The target is an SCP2 domain-containing protein from the TACK group.

Target sequence: MDQPFSNHVSGRYIFGSREWVQAFVDILNSDKEYESAARGWEDPIILAITSLPPPVKEHFKTEQVAVWLDLYHGKCRGFEILSKADEKEAPIVIMGSYDVMKKVALGRLSPTVAVMTGQLKVKGNVAKLLSNAAASSAFVNAIKKVPTEFLA

Starting minibinder: NKGTLEDLERYVDRQLSIAIRRLKEIIGEIEEGKSDVKLTDEQIMAILREVAANAIYTFLAAQ

Modelled complex:
Amino acid sequence: MDQPFSNHVSGRYIFGSREWVQAFVDILNSDKEYESAARGWEDPIILAITSLPPPVKEHFKTEQVAVWLDLYHGKCRGFEILSKADEKEAPIVIMGSYDVMKKVALGRLSPTVAVMTGQLKVKGNVAKLLSNAAASSAFVNAIKKVPTEFLA
Amino acid sequence: NKGTLEDLERYVDRQLSIAIRRLKEIIGEIEEGKSDVKLTDEQIMAILREVAANAIYTFLAAQ
């Protein structure tokens, strides 16, 4: 019944859904490259997706999708789905349009490049983020391992 | 052809200009003490190389 409104399609997780984030966190927490590269990282982050295309907006019934991730010494200790990026405080908040976030998630756009060209907006210590490029690369490599369905 | 190379040059120049302006802002924030983490010259050059490479890739993929 209601299968068209499911966040889980054909063994893949809809990008931006709670199920997608859970699958990602499970993969990240077993990823040795990320664990090594992010060993010194102690800051939670918020990731927010804006400018949702119509089919994505229709599916989630919201203008924005956001998640708070408790990143700590190469692990993610938990997460919280947010309706908006400003619902929770974090030392680093990264925001981008759906199109940009999809490109980053597919490995077609480096998060470093996206930050430097204004495609990703960062609140907080951007220098700290940029100085940890290996952690960012490993983070995206883990994202690429999530069985993902893009609604747009 | 020559027109395509001129378009590529213009696109790459624009992306690098954006990145350099943003780097100047970030370095200024570090100098003002807003960050206790500094970017080394090596990190700055790696960032700029990545921006240039991405600009070339993006342009060619759009052809």

All structures and binding changes described here are a computational model's predictions, not experimental observations.

## Variant 1: Ile18 and Ala19

The binder's first helix receives p.Ile18Asn and p.Ala19Trp. In the starting design, our initial reference, Ile18 rests against target Thr117 and Ala19 grazes target Met116.

Predicted binding is weaker. Asn18 has no lasting contact, Trp19 still only grazes Met116, and binder Ile26 loses that methionine. Giving up a hydrophobic contact while adding bulk that finds little to touch may explain the drop, though either mutation could be responsible.

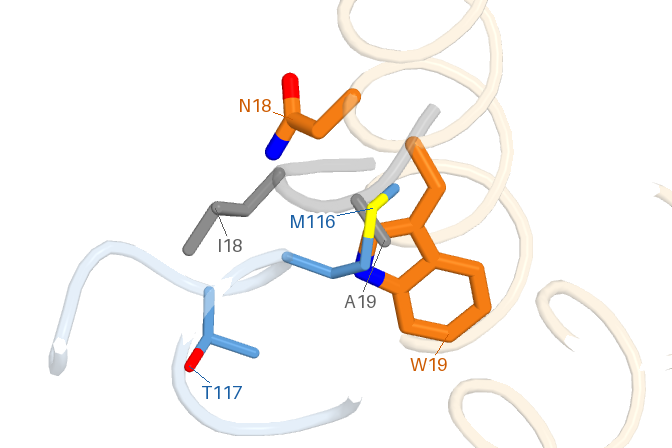
Mutations p.Ile18Asn and p.Ala19Trp beside target Met116 and Thr117, with old side chains in gray, new ones in orange and target residues in blue. Throughout, dashed lines are the polar contacts of just the one model drawn; the text goes by what most predictions agree on, which may be fewer bonds.

## Variant 2: Ile26 and Tyr57

Here p.Ile26Met is paired with p.Tyr57Trp. Ile26, in the first helix, lies against target Met116, Val126 and Ala127, while Tyr57, in the second, has no steady partner.

The variant ranks lower. Met26 keeps Met116 and Val126 but trades Ala127 for target Leu130, and Trp57 stays unengaged. Flexible methionine may fill this hydrophobic patch less snugly than branched isoleucine, although the tryptophan could also contribute.

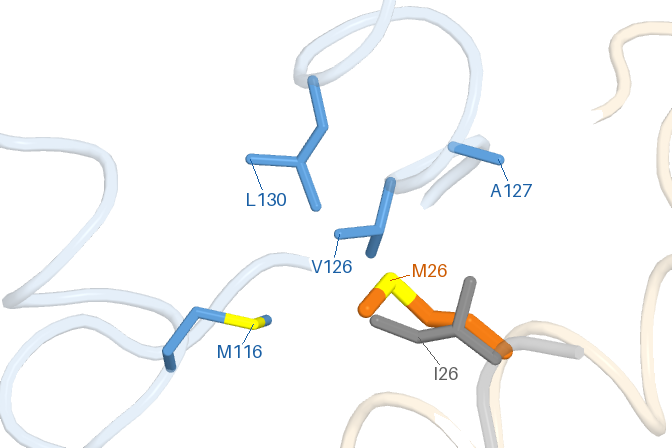
Mutation p.Ile26Met with target Met116, Val126, Ala127 and Leu130.

## Variant 3: Ala19 and Glu50

Next come p.Ala19Val and p.Glu50Gln. Ala19 just brushes target Met116. Glu50, in the second helix, hydrogen-bonds to target Ser110 and leans on Val113.

Predicted binding is essentially unchanged, so the reference stays. Val19 makes fuller contact with Met116, but binder Ile18 and Val51 lose target Thr117 and Met116, respectively. Gln50 keeps the hydrogen bond and shifts its packing to target Thr112, suggesting that a neutral amide can serve Ser110 too.

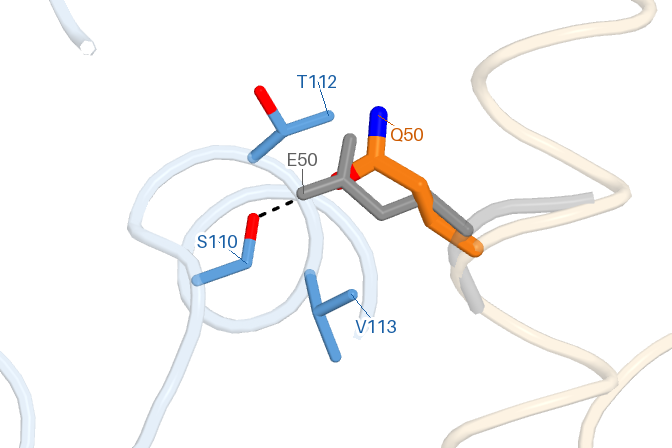
Mutation p.Glu50Gln with target Ser110, Thr112 and Val113.

## Variant 4: Ile20 and Gly33

Mutations p.Ile20Thr, in the first helix, and p.Gly33Lys, in the following loop, replace residues with no stable target contact.

This design is inferior by the score. Neither new side chain engages the target, but binder Ser35 loses its hydrogen bond to target Asn125. Glycine allows backbone angles that lysine disfavors, so the loop may have shifted, though an effect of Thr20 cannot be excluded.

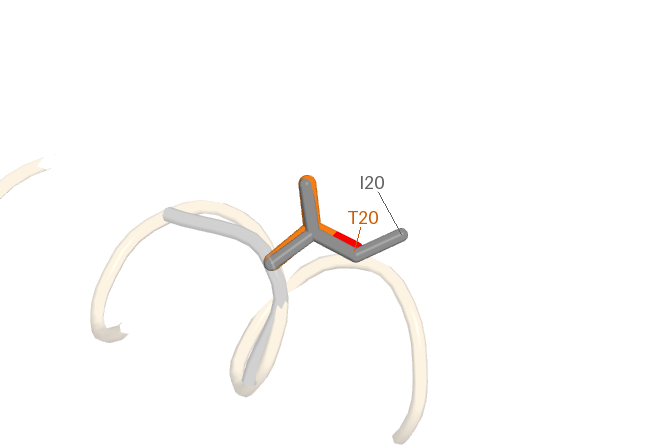
Mutation p.Ile20Thr, with no target residue near enough to draw.

## Variant 5: Leu23 and Gln43

This variant combines p.Leu23Ile and p.Gln43Ser. Leu23, in the first helix, touches target Met116. Gln43, in the second, lies against target Ser131 and hydrogen-bonds to its backbone.

Predicted binding is much weaker. Ile23 still meets Met116, but Ser43 holds nothing, and binder Leu39 comes away from target Leu130 and Ser131. Serine is probably too short to span the gap that glutamine bridges, although the two mutations are not separated here.

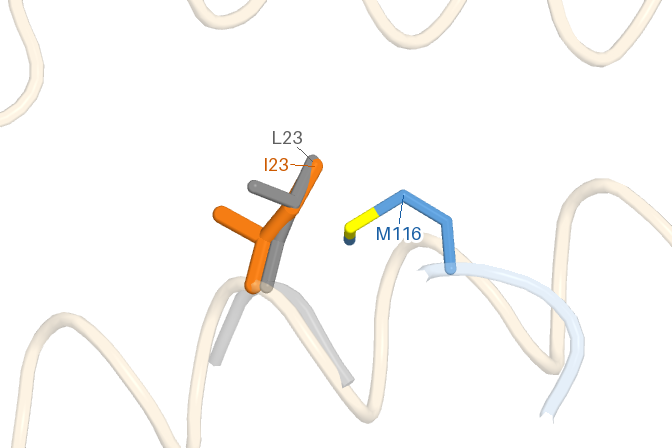
Mutation p.Leu23Ile beside target Met116.

## Variant 6: Arg22 and Glu50

Now p.Arg22Tyr accompanies p.Glu50Gln. Arg22, in the first helix, rests on target Met116, and Glu50 contacts target Ser110 and Val113.

The pair ranks about level with the reference and is not kept. Tyr22 spreads across target Val115, Met116 and Val126, while Gln50 preserves the Ser110 hydrogen bond and the Val113 contact. Binder Ile26 loses Met116, so the ring may be redistributing the packing more than adding to it.

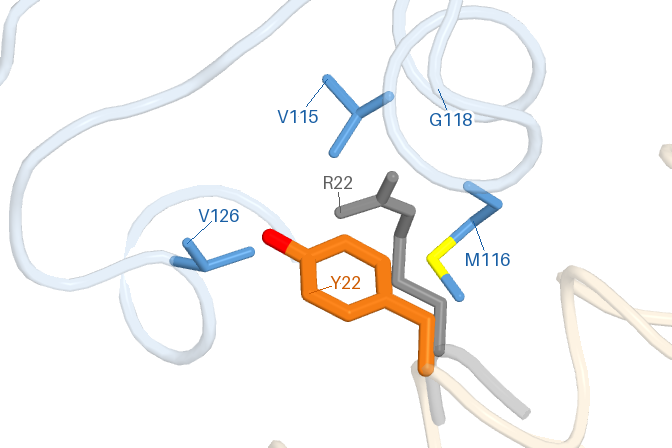
Mutation p.Arg22Tyr with target Val115, Met116, Gly118 and Val126.

## Variant 7: Leu5 and Leu23

The first helix takes p.Leu5Pro and p.Leu23Tyr. Leu5, near its start, has no regular target partner, whereas Leu23 sits against target Met116.

Predicted binding is stronger, and this becomes the reference. Pro5 stays off the interface and Tyr23 only skims Met116. Binder Val51 moves from Met116 to target Val113, and binder Ile47 loses target Leu130. These contacts do not explain the gain. Proline often suits a helix's first turn, but neither mutation is tested alone.

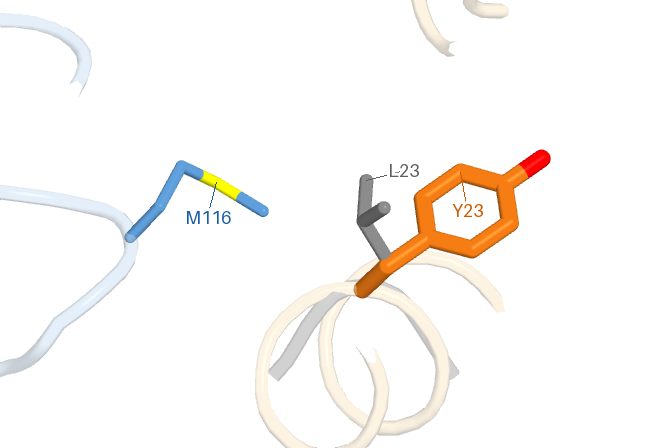
Mutation p.Leu23Tyr beside target Met116.

## Variant 8: Ala19

On the new reference, p.Ala19Ile enlarges a side chain that lightly touches target Met116.

The design ranks far lower. Ile19 gets no closer hold on Met116, and binder Ile47 regains target Leu130, so the contacts offer little explanation. Space may be tight here, with valine tolerated in variant 3 and anything larger hard to fit.

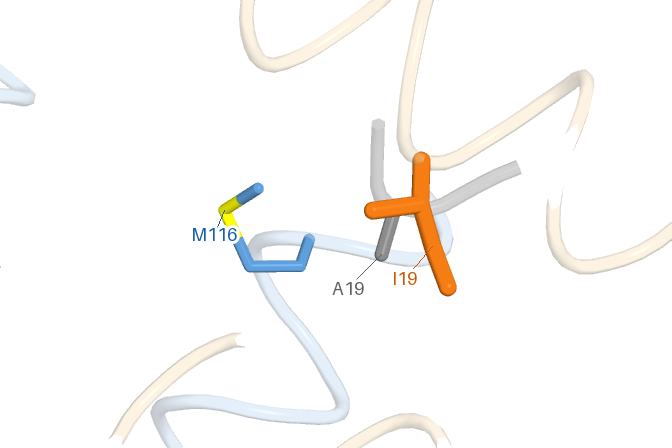
Mutation p.Ala19Ile beside target Met116.

## Variant 9: Val51

Mutation p.Val51Ala trims a second-helix residue that sits against target Val113.

Predicted binding becomes much weaker. Ala51 scarcely reaches Val113, and no other contact changes. Since this is the only mutation, valine's extra methyl groups probably supply important hydrophobic packing.

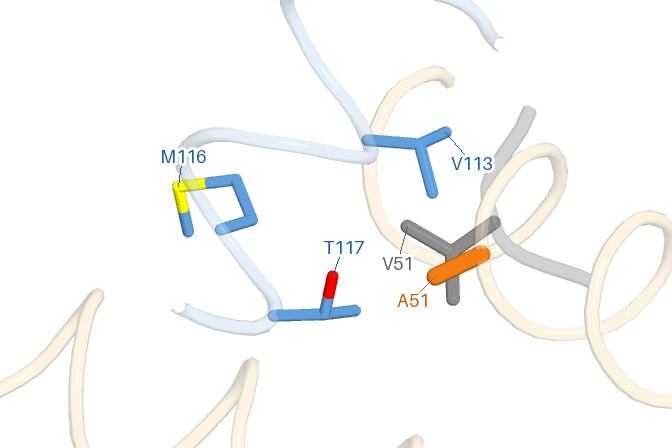
Mutation p.Val51Ala with target Val113, Met116 and Thr117.

## Variant 10: Arg22 and Leu39

This time p.Arg22Val joins p.Leu39Ser. Arg22 touches target Met116, and Leu39 extends from the binder's loop onto target Leu130 and Ser131.

By the score, the variant is far inferior. The model cannot place it reliably on the target, leaving no new contacts to read. Both mutations shorten side chains that supply nonpolar surface, which plausibly undermines the fit, but their shares are unknown.

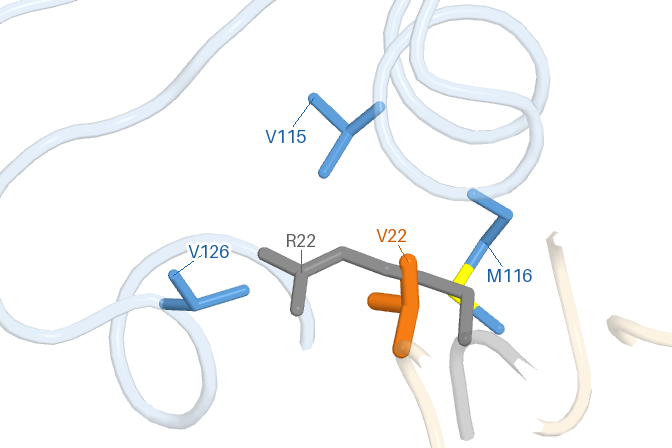
Mutation p.Arg22Val with target Val115, Met116 and Val126.

## Variant 11: Ile26

Mutation p.Ile26Leu swaps one isomer for another at the position contacting target Met116, Val126 and Ala127.

It ranks lower than the reference. Leu26 retains only Val126, and binder Ile30 also loses Ala127. With size and hydrophobicity nearly constant, shape is the likely cause: isoleucine branches closer to the backbone and seems to fit better than leucine or the earlier methionine.

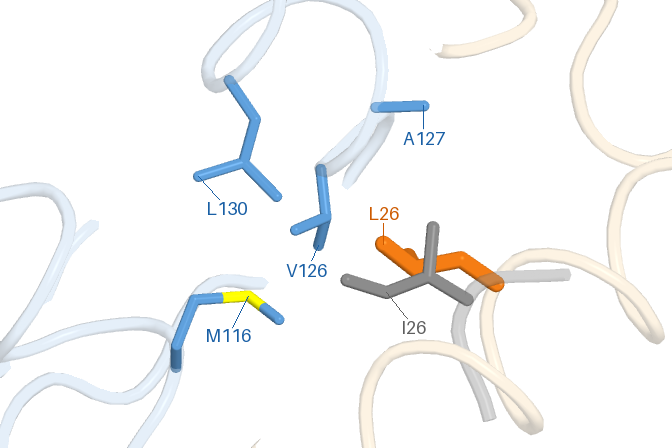
Mutation p.Ile26Leu with target Met116, Val126, Ala127 and Leu130.

## Variant 12: Gln15 and Val51

Mutations p.Gln15Asn and p.Val51Trp alter one residue in each helix. Gln15 glances off target Thr117, while Val51 rests on target Val113.

Predicted binding is far weaker, and no dependable binding arrangement emerges. Tryptophan may be too large for the space valine occupies, though the shorter Asn15 could play a part.

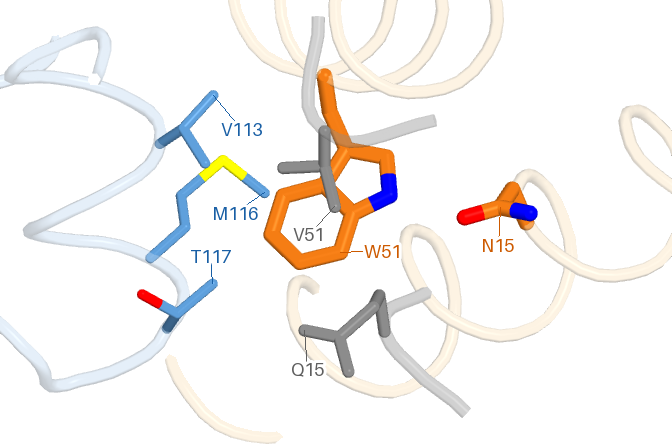
Mutations p.Val51Trp and p.Gln15Asn with target Val113, Met116 and Thr117.

## Variant 13: Ala19

With p.Ala19Arg, a long, charged side chain replaces the methyl group at the edge of target Met116.

This variant ranks much lower, and its position on the target is uncertain. The result fits the idea of limited room at position 19, and a charge beside hydrophobic methionine may add to the cost.

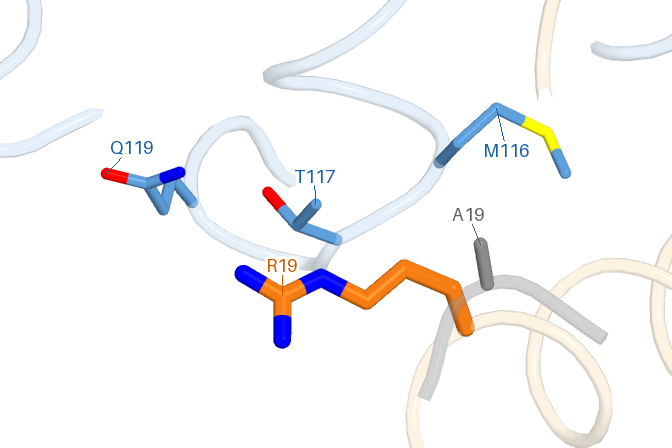
Mutation p.Ala19Arg with target Met116, Thr117 and Gln119.

## Variant 14: Glu50 and Val51

Neighboring residues turn aromatic through p.Glu50Phe and p.Val51Trp. Both originals touch target Val113, and Glu50 also hydrogen-bonds to target Ser110.

The design is markedly inferior by the score, and the model settles on no trustworthy complex. Phenylalanine's side chain cannot make that hydrogen bond, and tryptophan may again crowd the interface. Both Trp51 variants fare badly, though each has a second mutation.

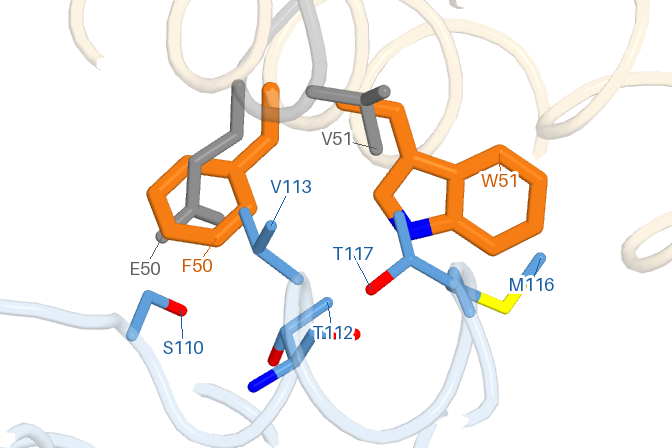
Mutations p.Glu50Phe and p.Val51Trp laid onto the earlier design's pose, with target Ser110, Thr112, Val113, Met116 and Thr117.

## Variant 15: Tyr23 and Asn54

Here p.Tyr23Leu restores the starting residue, and p.Asn54Gln lengthens a second-helix amide. Tyr23 skims target Met116, and Asn54 touches target Val113.

Predicted binding is stronger, making this the reference, with Pro5 retained. Gln54 hydrogen-bonds to the backbone of target Arg108 and Ser110 while lying against Leu109 and Val113. Leu23 settles onto Met116, and binder Ile47 recovers target Leu130. Glutamine's extra methylene apparently brings its amide within reach of the target loop, but the restored leucine may share the credit.

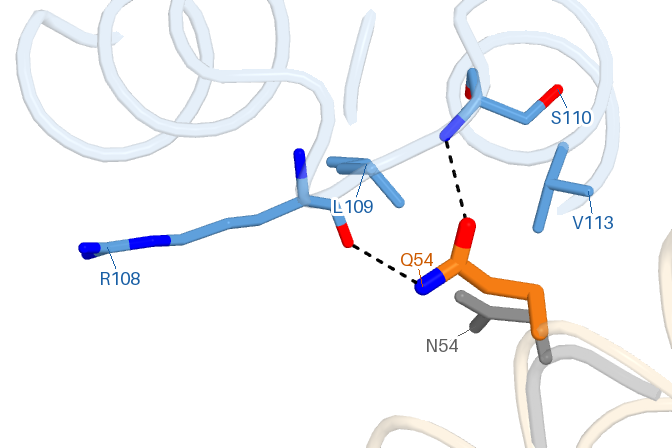
Mutation p.Asn54Gln with target Arg108, Leu109, Ser110 and Val113.

## Variant 16: Gln15

Mutation p.Gln15His puts a ring where glutamine makes marginal contact with target Thr117.

The variant ranks lower. His15 touches Thr117 just as lightly and nothing else shifts, so the contacts leave the loss unexplained. Histidine's lower helix propensity is one possibility.

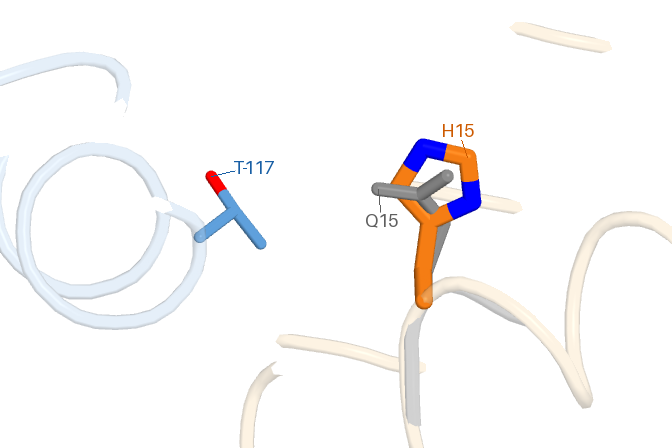
Mutation p.Gln15His beside target Thr117.

## Variant 17: Glu50 and Val51

This variant carries p.Glu50Arg and p.Val51Leu. Glu50 hydrogen-bonds to target Ser110 and lies against both it and Val113, which Val51 also touches.

Predicted binding is considerably weaker. Arg50 loses the hydrogen bond and contacts only target Thr112, while Leu51 keeps Val113 and adds target Met116. The missing bond is a plausible cause, since both Gln50 variants keep it and hold level, but leucine's bulk may matter too.

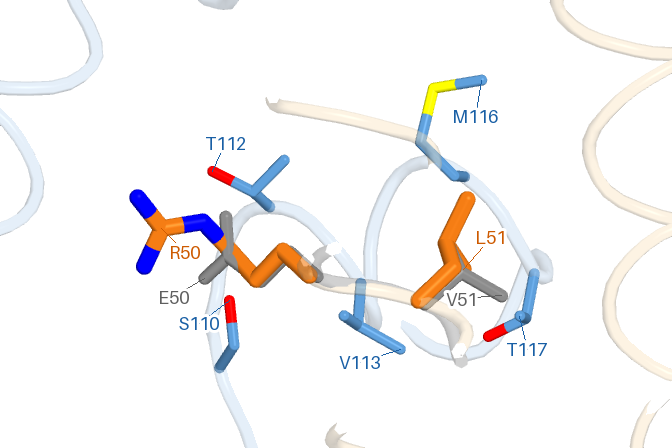
Mutations p.Glu50Arg and p.Val51Leu with target Ser110, Thr112, Val113, Met116 and Thr117.

## Variant 18: Ile26 and Gln43

Mutations p.Ile26Leu and p.Gln43Ser now appear together. Ile26 covers target Met116, Val126 and Ala127, and Gln43 hydrogen-bonds to the backbone of target Ser131.

The combination ranks far lower. Leu26 again keeps only Val126, Ser43 has no steady contact, and binder Leu39 loses Ser131. Leu26 alone brings a more moderate drop on an earlier reference, so losing glutamine's reach probably adds to the damage, consistent with variant 5.

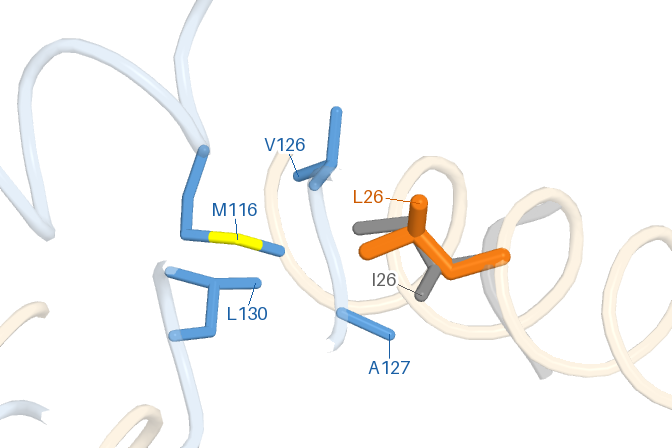
Mutation p.Ile26Leu with target Met116, Val126, Ala127 and Leu130.

## Variant 19: Ala52

Mutation p.Ala52Lys adds a positive charge at a second-helix position with no persistent target contact.

The variant is superior by the score and becomes the reference. Lys52 does not engage the target either, so contacts cannot account for the gain. An effect on the binder's own helix or overall charge is possible.

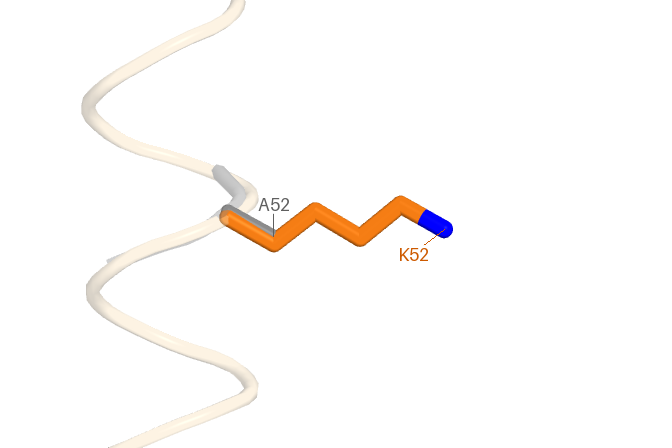
Mutation p.Ala52Lys, with no target residue close enough to show.

## What the target wants

The best design overall is variant 19, which carries p.Leu5Pro, p.Ala52Lys and p.Asn54Gln and ranks far higher than the start.

Final sequence: NKGTPEDLERYVDRQLSIAIRRLKEIIGEIEEGKSDVKLTDEQIMAILREVKAQAIYTFLAAQ

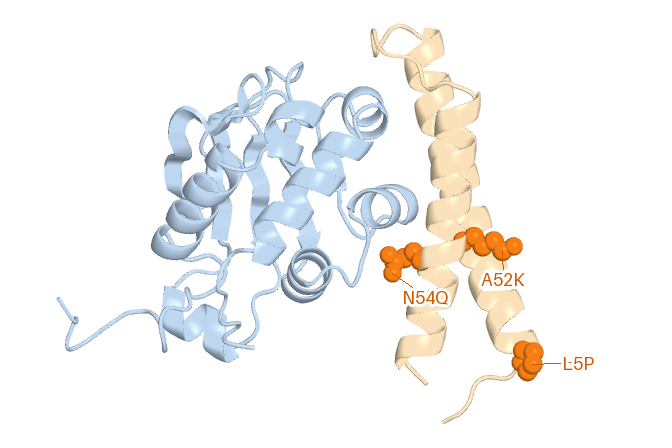
The final complex, with the target in pale blue, the binder in pale orange and side chains that differ from the start as orange spheres.

The predictions favor closely fitted hydrophobic side chains around target Val113, Met116, Val126, Ala127 and Leu130. Binder Ile26 and Val51 have the clearest support, since single mutations at either rank lower. Ile18, Leu23, Ile30, Leu39 and Ile47 complete the binder's nonpolar face, along with Arg22, where tyrosine also appears tolerable.

Around that core, the model favors polar side chains with enough reach: binder Gln43 for the backbone of target Ser131, glutamate or glutamine at position 50 for target Ser110, and Gln54 for the backbone of target Arg108 and Ser110. In the final complex, binder Ser35 also hydrogen-bonds to target Asn125, and binder Val37 and Tyr57 rest on target Lys128 and Arg108, respectively. Pro5 and Lys52 belong to the favored binder without touching the target.

The predictions argue against anything larger than valine at binder position 19, and against shrinking Val51 or reshaping Ile26. With less certainty, because the mutations come in pairs, they also disfavor enlarging Val51, shortening Leu39 or Gln43, and giving up the hydrogen bond at position 50.